The starting design was a 69-residue minibinder modelled against a SWIM zinc finger family protein from an unclassified Cenarchaeum, possibly a single domain of it. All structures and binding effects here were computed, not measured, and may be mistaken.

Target sequence: MNSREERGQAIAQRKNQIHRIDNTNYQANSQSSNKQYDIISIEYGWTCSCPDHRFRHVCCKHIHAVEISRKMREAVQKTVTIR

Starting binder: SYAEMDRFMDQYLPYSRRIRRLMRAGRFAAAYRVVDRIRSAELRGAARRYANWLYRRAMAGLPIPEPDQ

Here is the predicted structure of the unmutated complex.
Amino acid sequence: MNSREERGQAIAQRKNQIHRIDNTNYQANSQSSNKQYDIISIEYGWTCSCPDHRFRHVCCKHIHAVEISRKMREAVQKTVTIR
Amino acid sequence: SYAEMDRFMDQYLPYSRRIRRLMRAGRFAAAYRVVDRIRSAELRGAARRYANWLYRRAMAGLPIPEPDQ
Repeated sequence: MNSREERGQAIAQRKNQIHRIDNTNYQANSQSSNKQYDIISIEYGWTCSCPDHRFRHVCCKHIHAVEISRKMREAVQKTVTIR
Repeated sequence: SYAEMDRFMDQYLPYSRRIRRLMRAGRFAAAYRVVDRIRSAELRGAARRYANWLYRRAMAGLPIPEPDQ
């Protein structure tokens, strides 16, 4: 797991850092400021408004956090369905 | 590609900032007029979902995020 993935996992586990608007639209608190970032799924993939994603063209920690949060949500739903 | 992702954000962010500013000012109808002017269905959909989320926060007395960018 790379550094961005590790940091993304930490964000996903902390309270109130990832806000779900719906399946395709999230808000993430910046971990270094009072800013919030937009994380949006579009035709070409997940986008994030943070500088890491915008300028380095990478899957930033915020996108990783959203993906992990979604997997955690999916796992809970699967458990409920199995019952 | 990242080029298309950047293009989306270059177009989206000015709308999201304008919508957020209007919602913080209590100008809800004006915020929704900004959404309705967006021609791209994908962009408009994202903006509407964000506007709805902001509106629900405002009605619940929750803070509207301030962008410091």

The binder's first helix lay across the target's strands and neighbouring loops, with binder Phe8 against target Ile40 and Ile42, and binder Asp6 and Asp10 paired with target Arg54. Its third helix reached target His19, Ile21 and Asp22, and its tail rested by target Lys35 and Gln36. This design was the first reference, the best design so far, against which each variant was judged. All changes were made to the binder.

For the Trp53→Tyr + Asp68→Glu variant, predicted affinity declined. On the third helix, Trp53 had covered target His19, Ile21 and Gln27, whereas tyrosine reached only Ile21. In the tail, Glu68 stayed against target Lys35 and added a hydrogen bond to the backbone of target Gln36. The smaller ring may have been the cost, but the two changes were not separated.

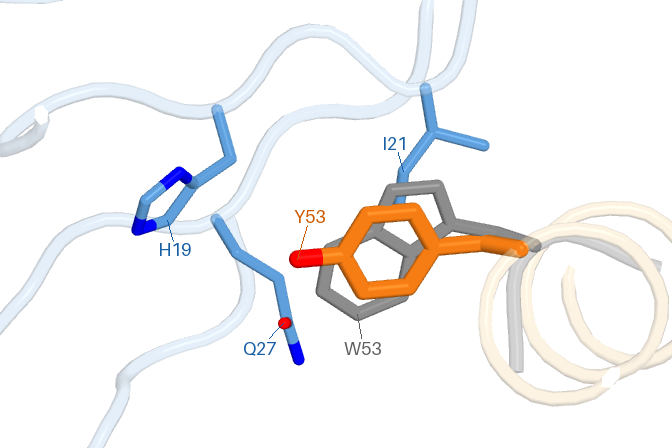
Trp53→Tyr beside target His19, Ile21 and Gln27, with the old side chain gray, the new one orange and target residues blue. Here and below, any dashes link polar atoms that lie close in one sampled model; the text follows the consensus of the predictions, so the two can differ.

When Tyr2→Ile was introduced, modelled binding weakened. At the start of the first helix, tyrosine had rested against target His53, His57 and Val58 and hydrogen-bonded to the His57 backbone. Isoleucine touched only His57, suggesting that a short, branched side chain could not span this patch.

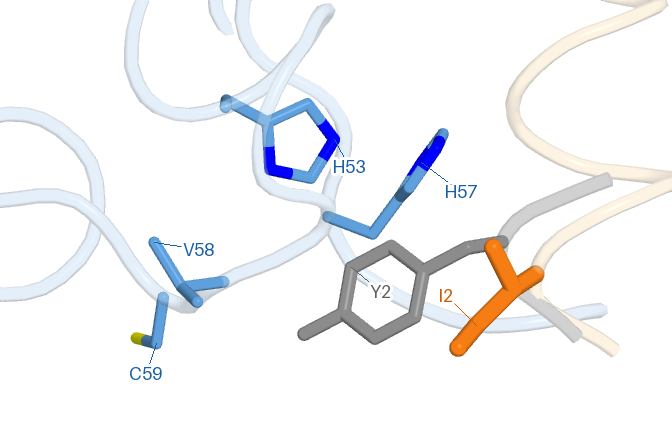
Tyr2→Ile with target His53, His57, Val58 and Cys59.

After Ser1→Ala, computed affinity held. The binder's terminal serine had only grazed target Tyr44. Alanine settled against that ring, while binder Tyr2 lost touch with target Val58. With no net gain, the change was not kept.

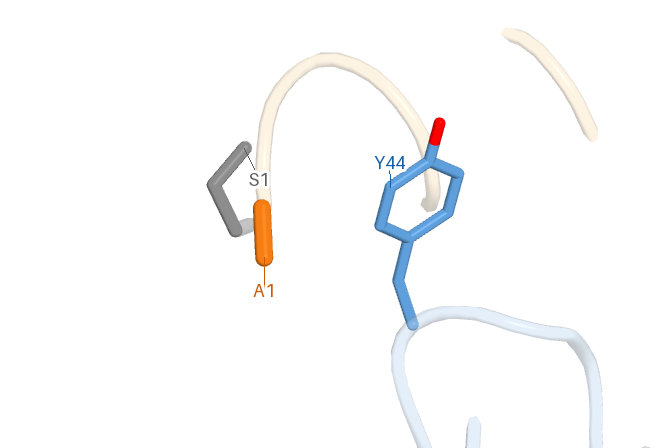
Ser1→Ala next to target Tyr44.

Leu13→His was a predicted setback. Leucine, on the first helix, had leaned on target Ser49. Histidine could not be placed reliably, so the contacts offered no firm explanation, though a polar ring may be a poor substitute for leucine here.

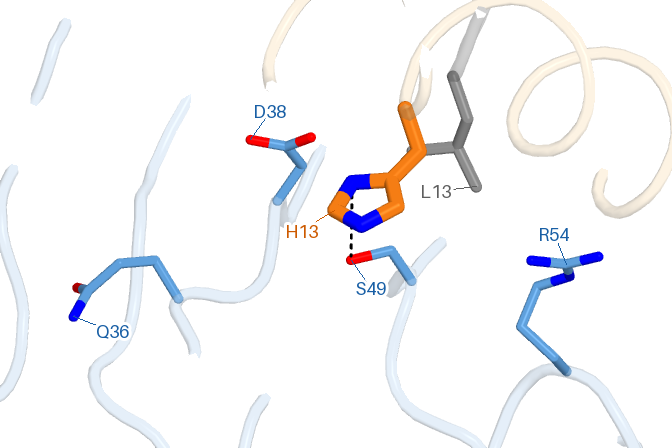
Leu13→His among target Gln36, Asp38, Ser49 and Arg54.

The binder bearing Tyr2→Trp was expected to engage the target about as tightly as the reference did. Tryptophan gave up the hydrogen bond but still covered target His53, His57 and Val58. Set beside the isoleucine result, this suggested that broad aromatic coverage mattered more than that bond. Tyrosine stayed.

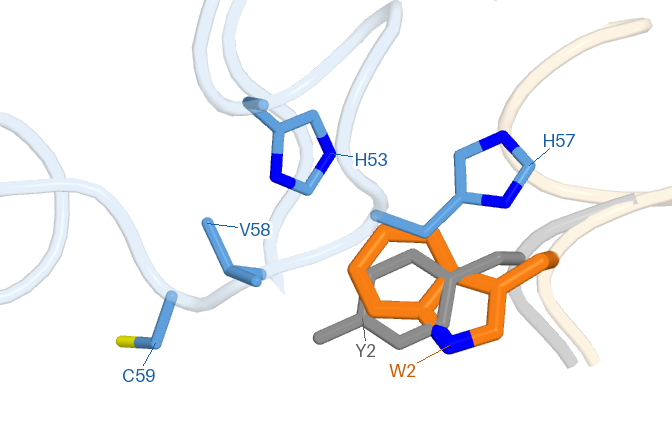
Tyr2→Trp with target His53, His57, Val58 and Cys59.

With Trp53→Phe + Glu66→Gln, the complex was predicted to form less readily. Phenylalanine kept target Ile21 but lost target His19 and Gln27, while tail position 66 only skimmed target Gln36 either way. Both variants with a smaller ring at 53 had now fared worse, which pointed to tryptophan's breadth, although neither isolated it.

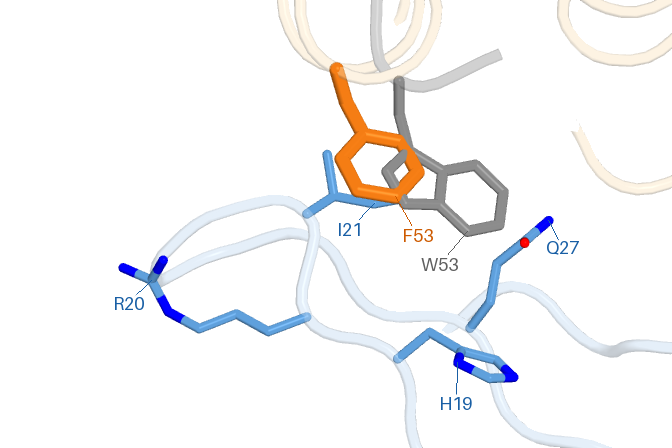
Trp53→Phe with target His19, Arg20, Ile21 and Gln27.

For the Met5→Lys + Ala47→Leu variant, predicted affinity improved greatly, and it became the reference. On the first helix, methionine had lain along target Tyr44, Gly45 and Thr47. Lysine kept these, extended to target Ile42 and Trp46, and hydrogen-bonded to the Trp46 backbone. Its carbon chain can pack much like methionine's, while its amine can donate to a backbone carbonyl. Position 47, on the third helix, made no lasting target contact before or after, and a few contacts elsewhere were lost. Lysine was the more visible explanation, but leucine could have helped within the binder's fold.

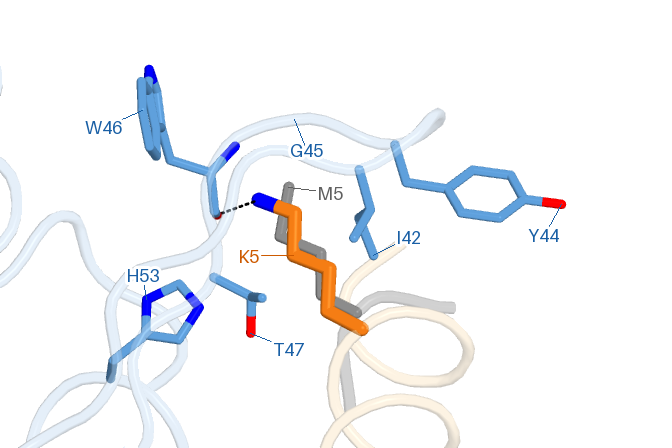
Met5→Lys with target Ile42, Tyr44, Gly45, Trp46, Thr47 and His53.

Introducing Asp6→Glu into this new reference weakened modelled binding. Either acid formed a salt bridge from the first helix to target Arg54, but with glutamate, binder Met9 no longer touched that arginine. The extra methylene may have shifted the arginine, preserving the charge pair at the expense of nearby packing.

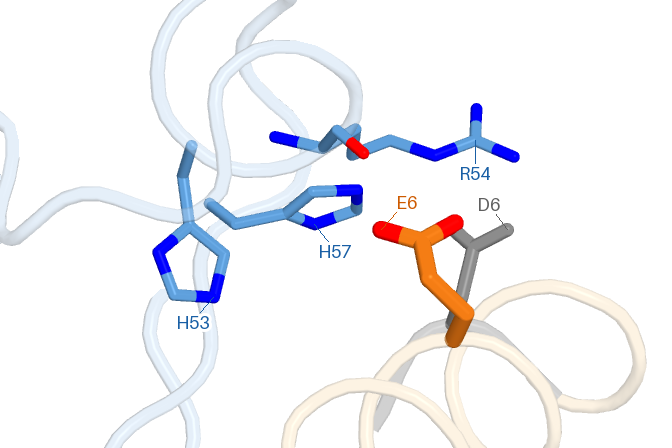
Asp6→Glu near target His53, Arg54 and His57.

As a result of Ser1→Ile, computed affinity decreased. Isoleucine pressed against target Tyr44, which serine had only brushed, but binder Lys5 lost its packing with target Trp46. Since alanine had been tolerated in the earlier reference, the greater bulk may have disturbed the nearby lysine.

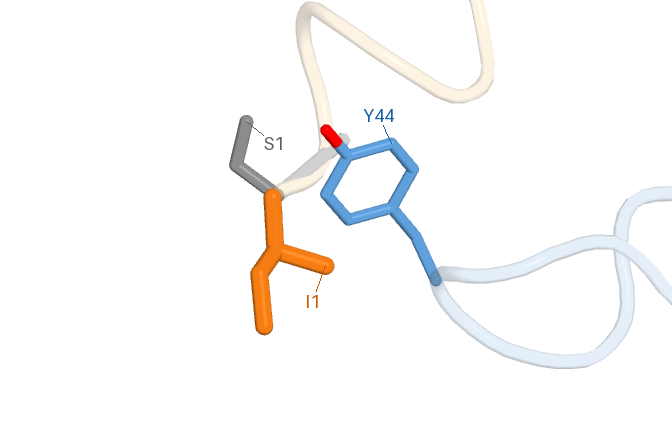
Ser1→Ile next to target Tyr44.

Ser16→Lys was a predicted improvement and was carried forward. Serine, farther along the first helix, had made no persistent target contact. Lysine reached target Asp38, lying against it and forming a salt bridge, so length and complementary charge probably explained the gain. Meanwhile, target Asn25 exchanged a hydrogen bond with the backbone of binder Ala46 for one with binder Tyr12.

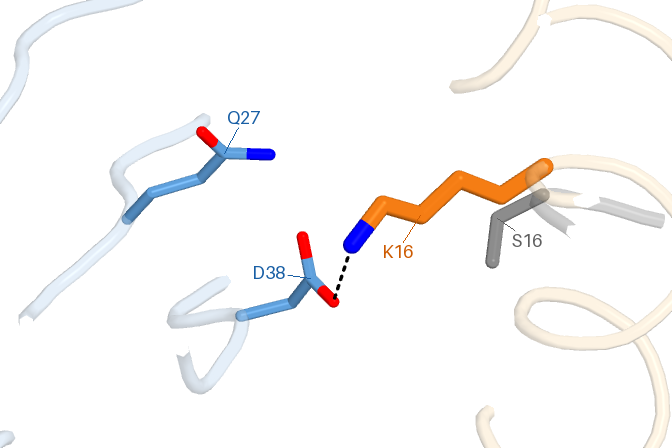
Ser16→Lys with target Gln27 and Asp38.

The binder bearing Arg21→Ala was modelled as binding about as tightly as the updated reference. Neither side chain at this first-helix position held on to the target, which probably explained why losing the charge mattered little. Arginine was retained.

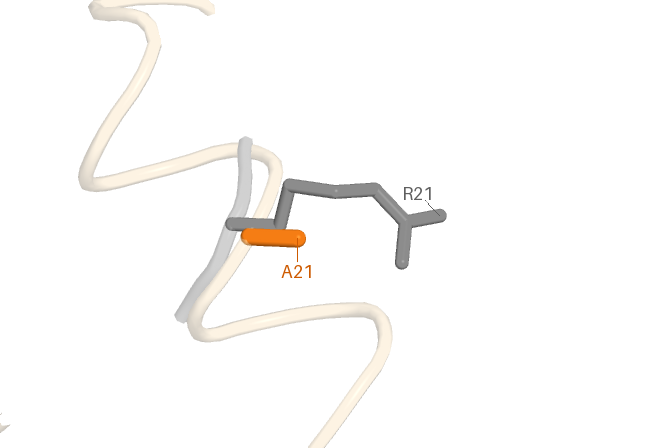
Arg21→Ala, with no target residue near enough to draw.

After Leu13→Ser, the complex was predicted to form far less readily. The contact with target Ser49 vanished, binder Met9 lost target Cys48 and Arg54, and binder Lys5 no longer packed against target Trp46. Together with the histidine result, this suggested that leucine's nonpolar bulk helped seat the first helix, a larger role than its own contact implied.

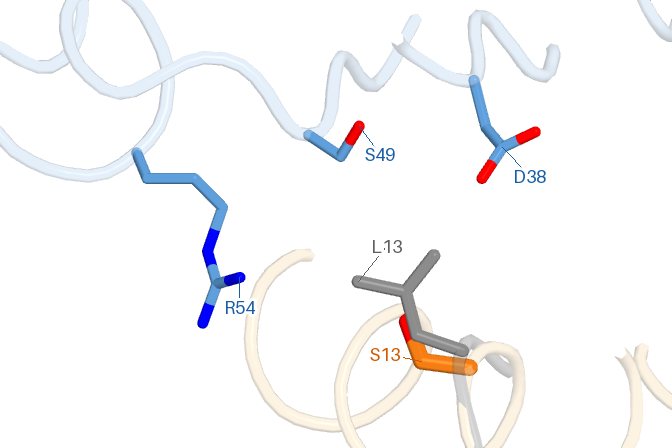
Leu13→Ser among target Asp38, Ser49 and Arg54.

For the Ala41→Pro variant, predicted affinity held steady. Neither residue made a stable target contact. Proline often disrupts helices, but this third-helix site apparently accommodated it. The reference was unchanged.

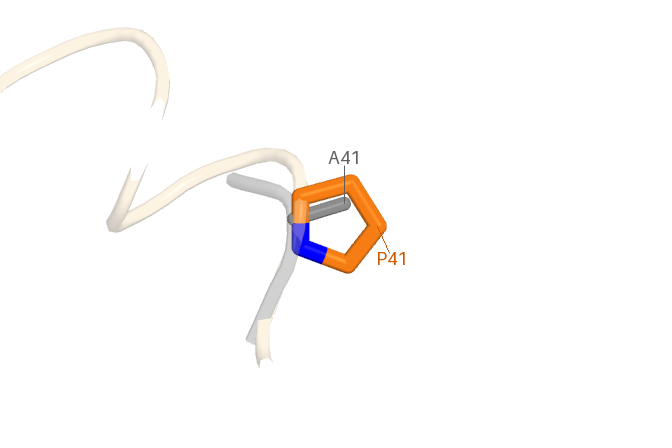
Ala41→Pro, with no target residue close enough to appear.

When Arg49→Pro + Arg57→Glu was introduced into the third helix, modelled binding stayed about the same. Arg49 had formed a salt bridge with target Asp22 and a hydrogen bond with target Thr24, whereas proline made only glancing contacts. Position 57 had no steady target partner either way. Binder Ala46 regained target Asn25 from binder Tyr12, and binder Trp53 picked up target Gln27. These shifts may have compensated, or the bridge may have been worth little. Neither change was adopted.

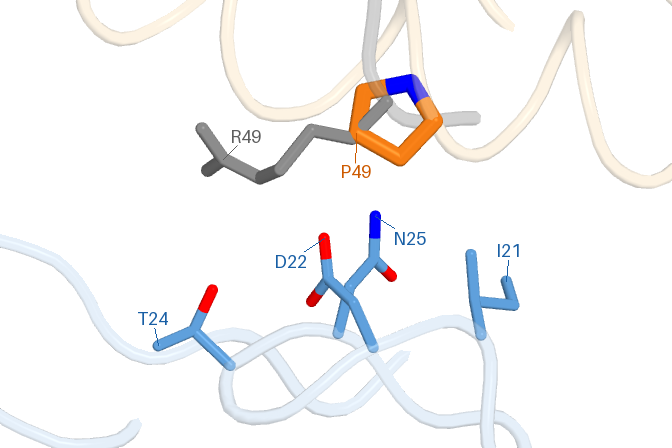
Arg49→Pro with target Ile21, Asp22, Thr24 and Asn25.

Following Glu4→Val, computed affinity held. Valine preserved this first-helix position's packing against target Tyr44 but lost glutamate's hydrogen bond to it, suggesting that the bond added little. Glutamate remained in the reference.

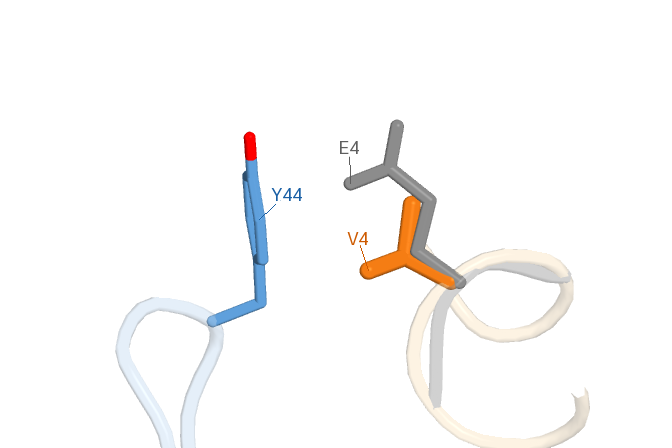
Glu4→Val beside target Tyr44.

Leu54→Arg was a predicted improvement and gave a new reference. Neither residue at this third-helix position steadily touched the target. Elsewhere, binder Lys16 gained a hydrogen bond to target Gln27, and binder Pro65 met target His19 and hydrogen-bonded through its backbone to target Gln36. The effect was presumably indirect, perhaps a repositioning of the tail, but the contacts did not show how it arose.

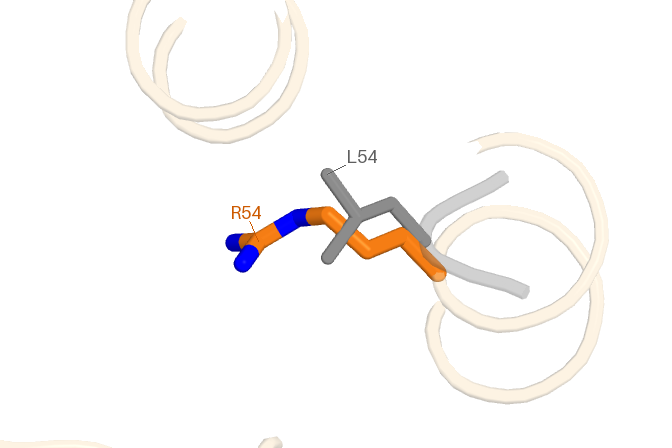
Binder Leu54→Arg, with no target residue near enough to show.

The best design overall carried Met5→Lys + Ser16→Lys + Ala47→Leu + Leu54→Arg. It was predicted to bind far better than the start, and its interface was modelled with confidence.

Final binder: SYAEKDRFMDQYLPYKRRIRRLMRAGRFAAAYRVVDRIRSAELRGALRRYANWRYRRAMAGLPIPEPDQ

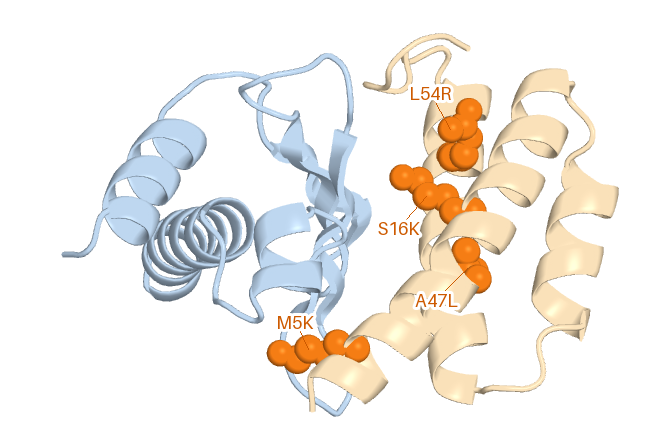
The whole final complex, with the target pale blue, the binder pale orange and side chains that differ from the start as orange spheres.

The predictions favored an interface carried mainly by the binder's first helix. That meant a broad aromatic at position 2 against target His53 and His57, aspartate at 6 facing target Arg54, leucine at 13 by target Ser49, and lysine at 16 reaching target Asp38. Lysine at 5, bonded to the backbone of target Trp46, was favored together with leucine at 47. Binder Phe8, Met9, Asp10 and Tyr12 filled out this face but were never varied. On the third helix, the predictions favored arginine at 54 and probably tryptophan at 53, over target Ile21.

Binder positions 4, 21 and 41, and 49 together with 57, tolerated the changes tried. The predictions argued against isoleucine at 1 or 2, a longer acid at 6, probably a smaller ring at 53, and above all a small polar residue in place of leucine at 13.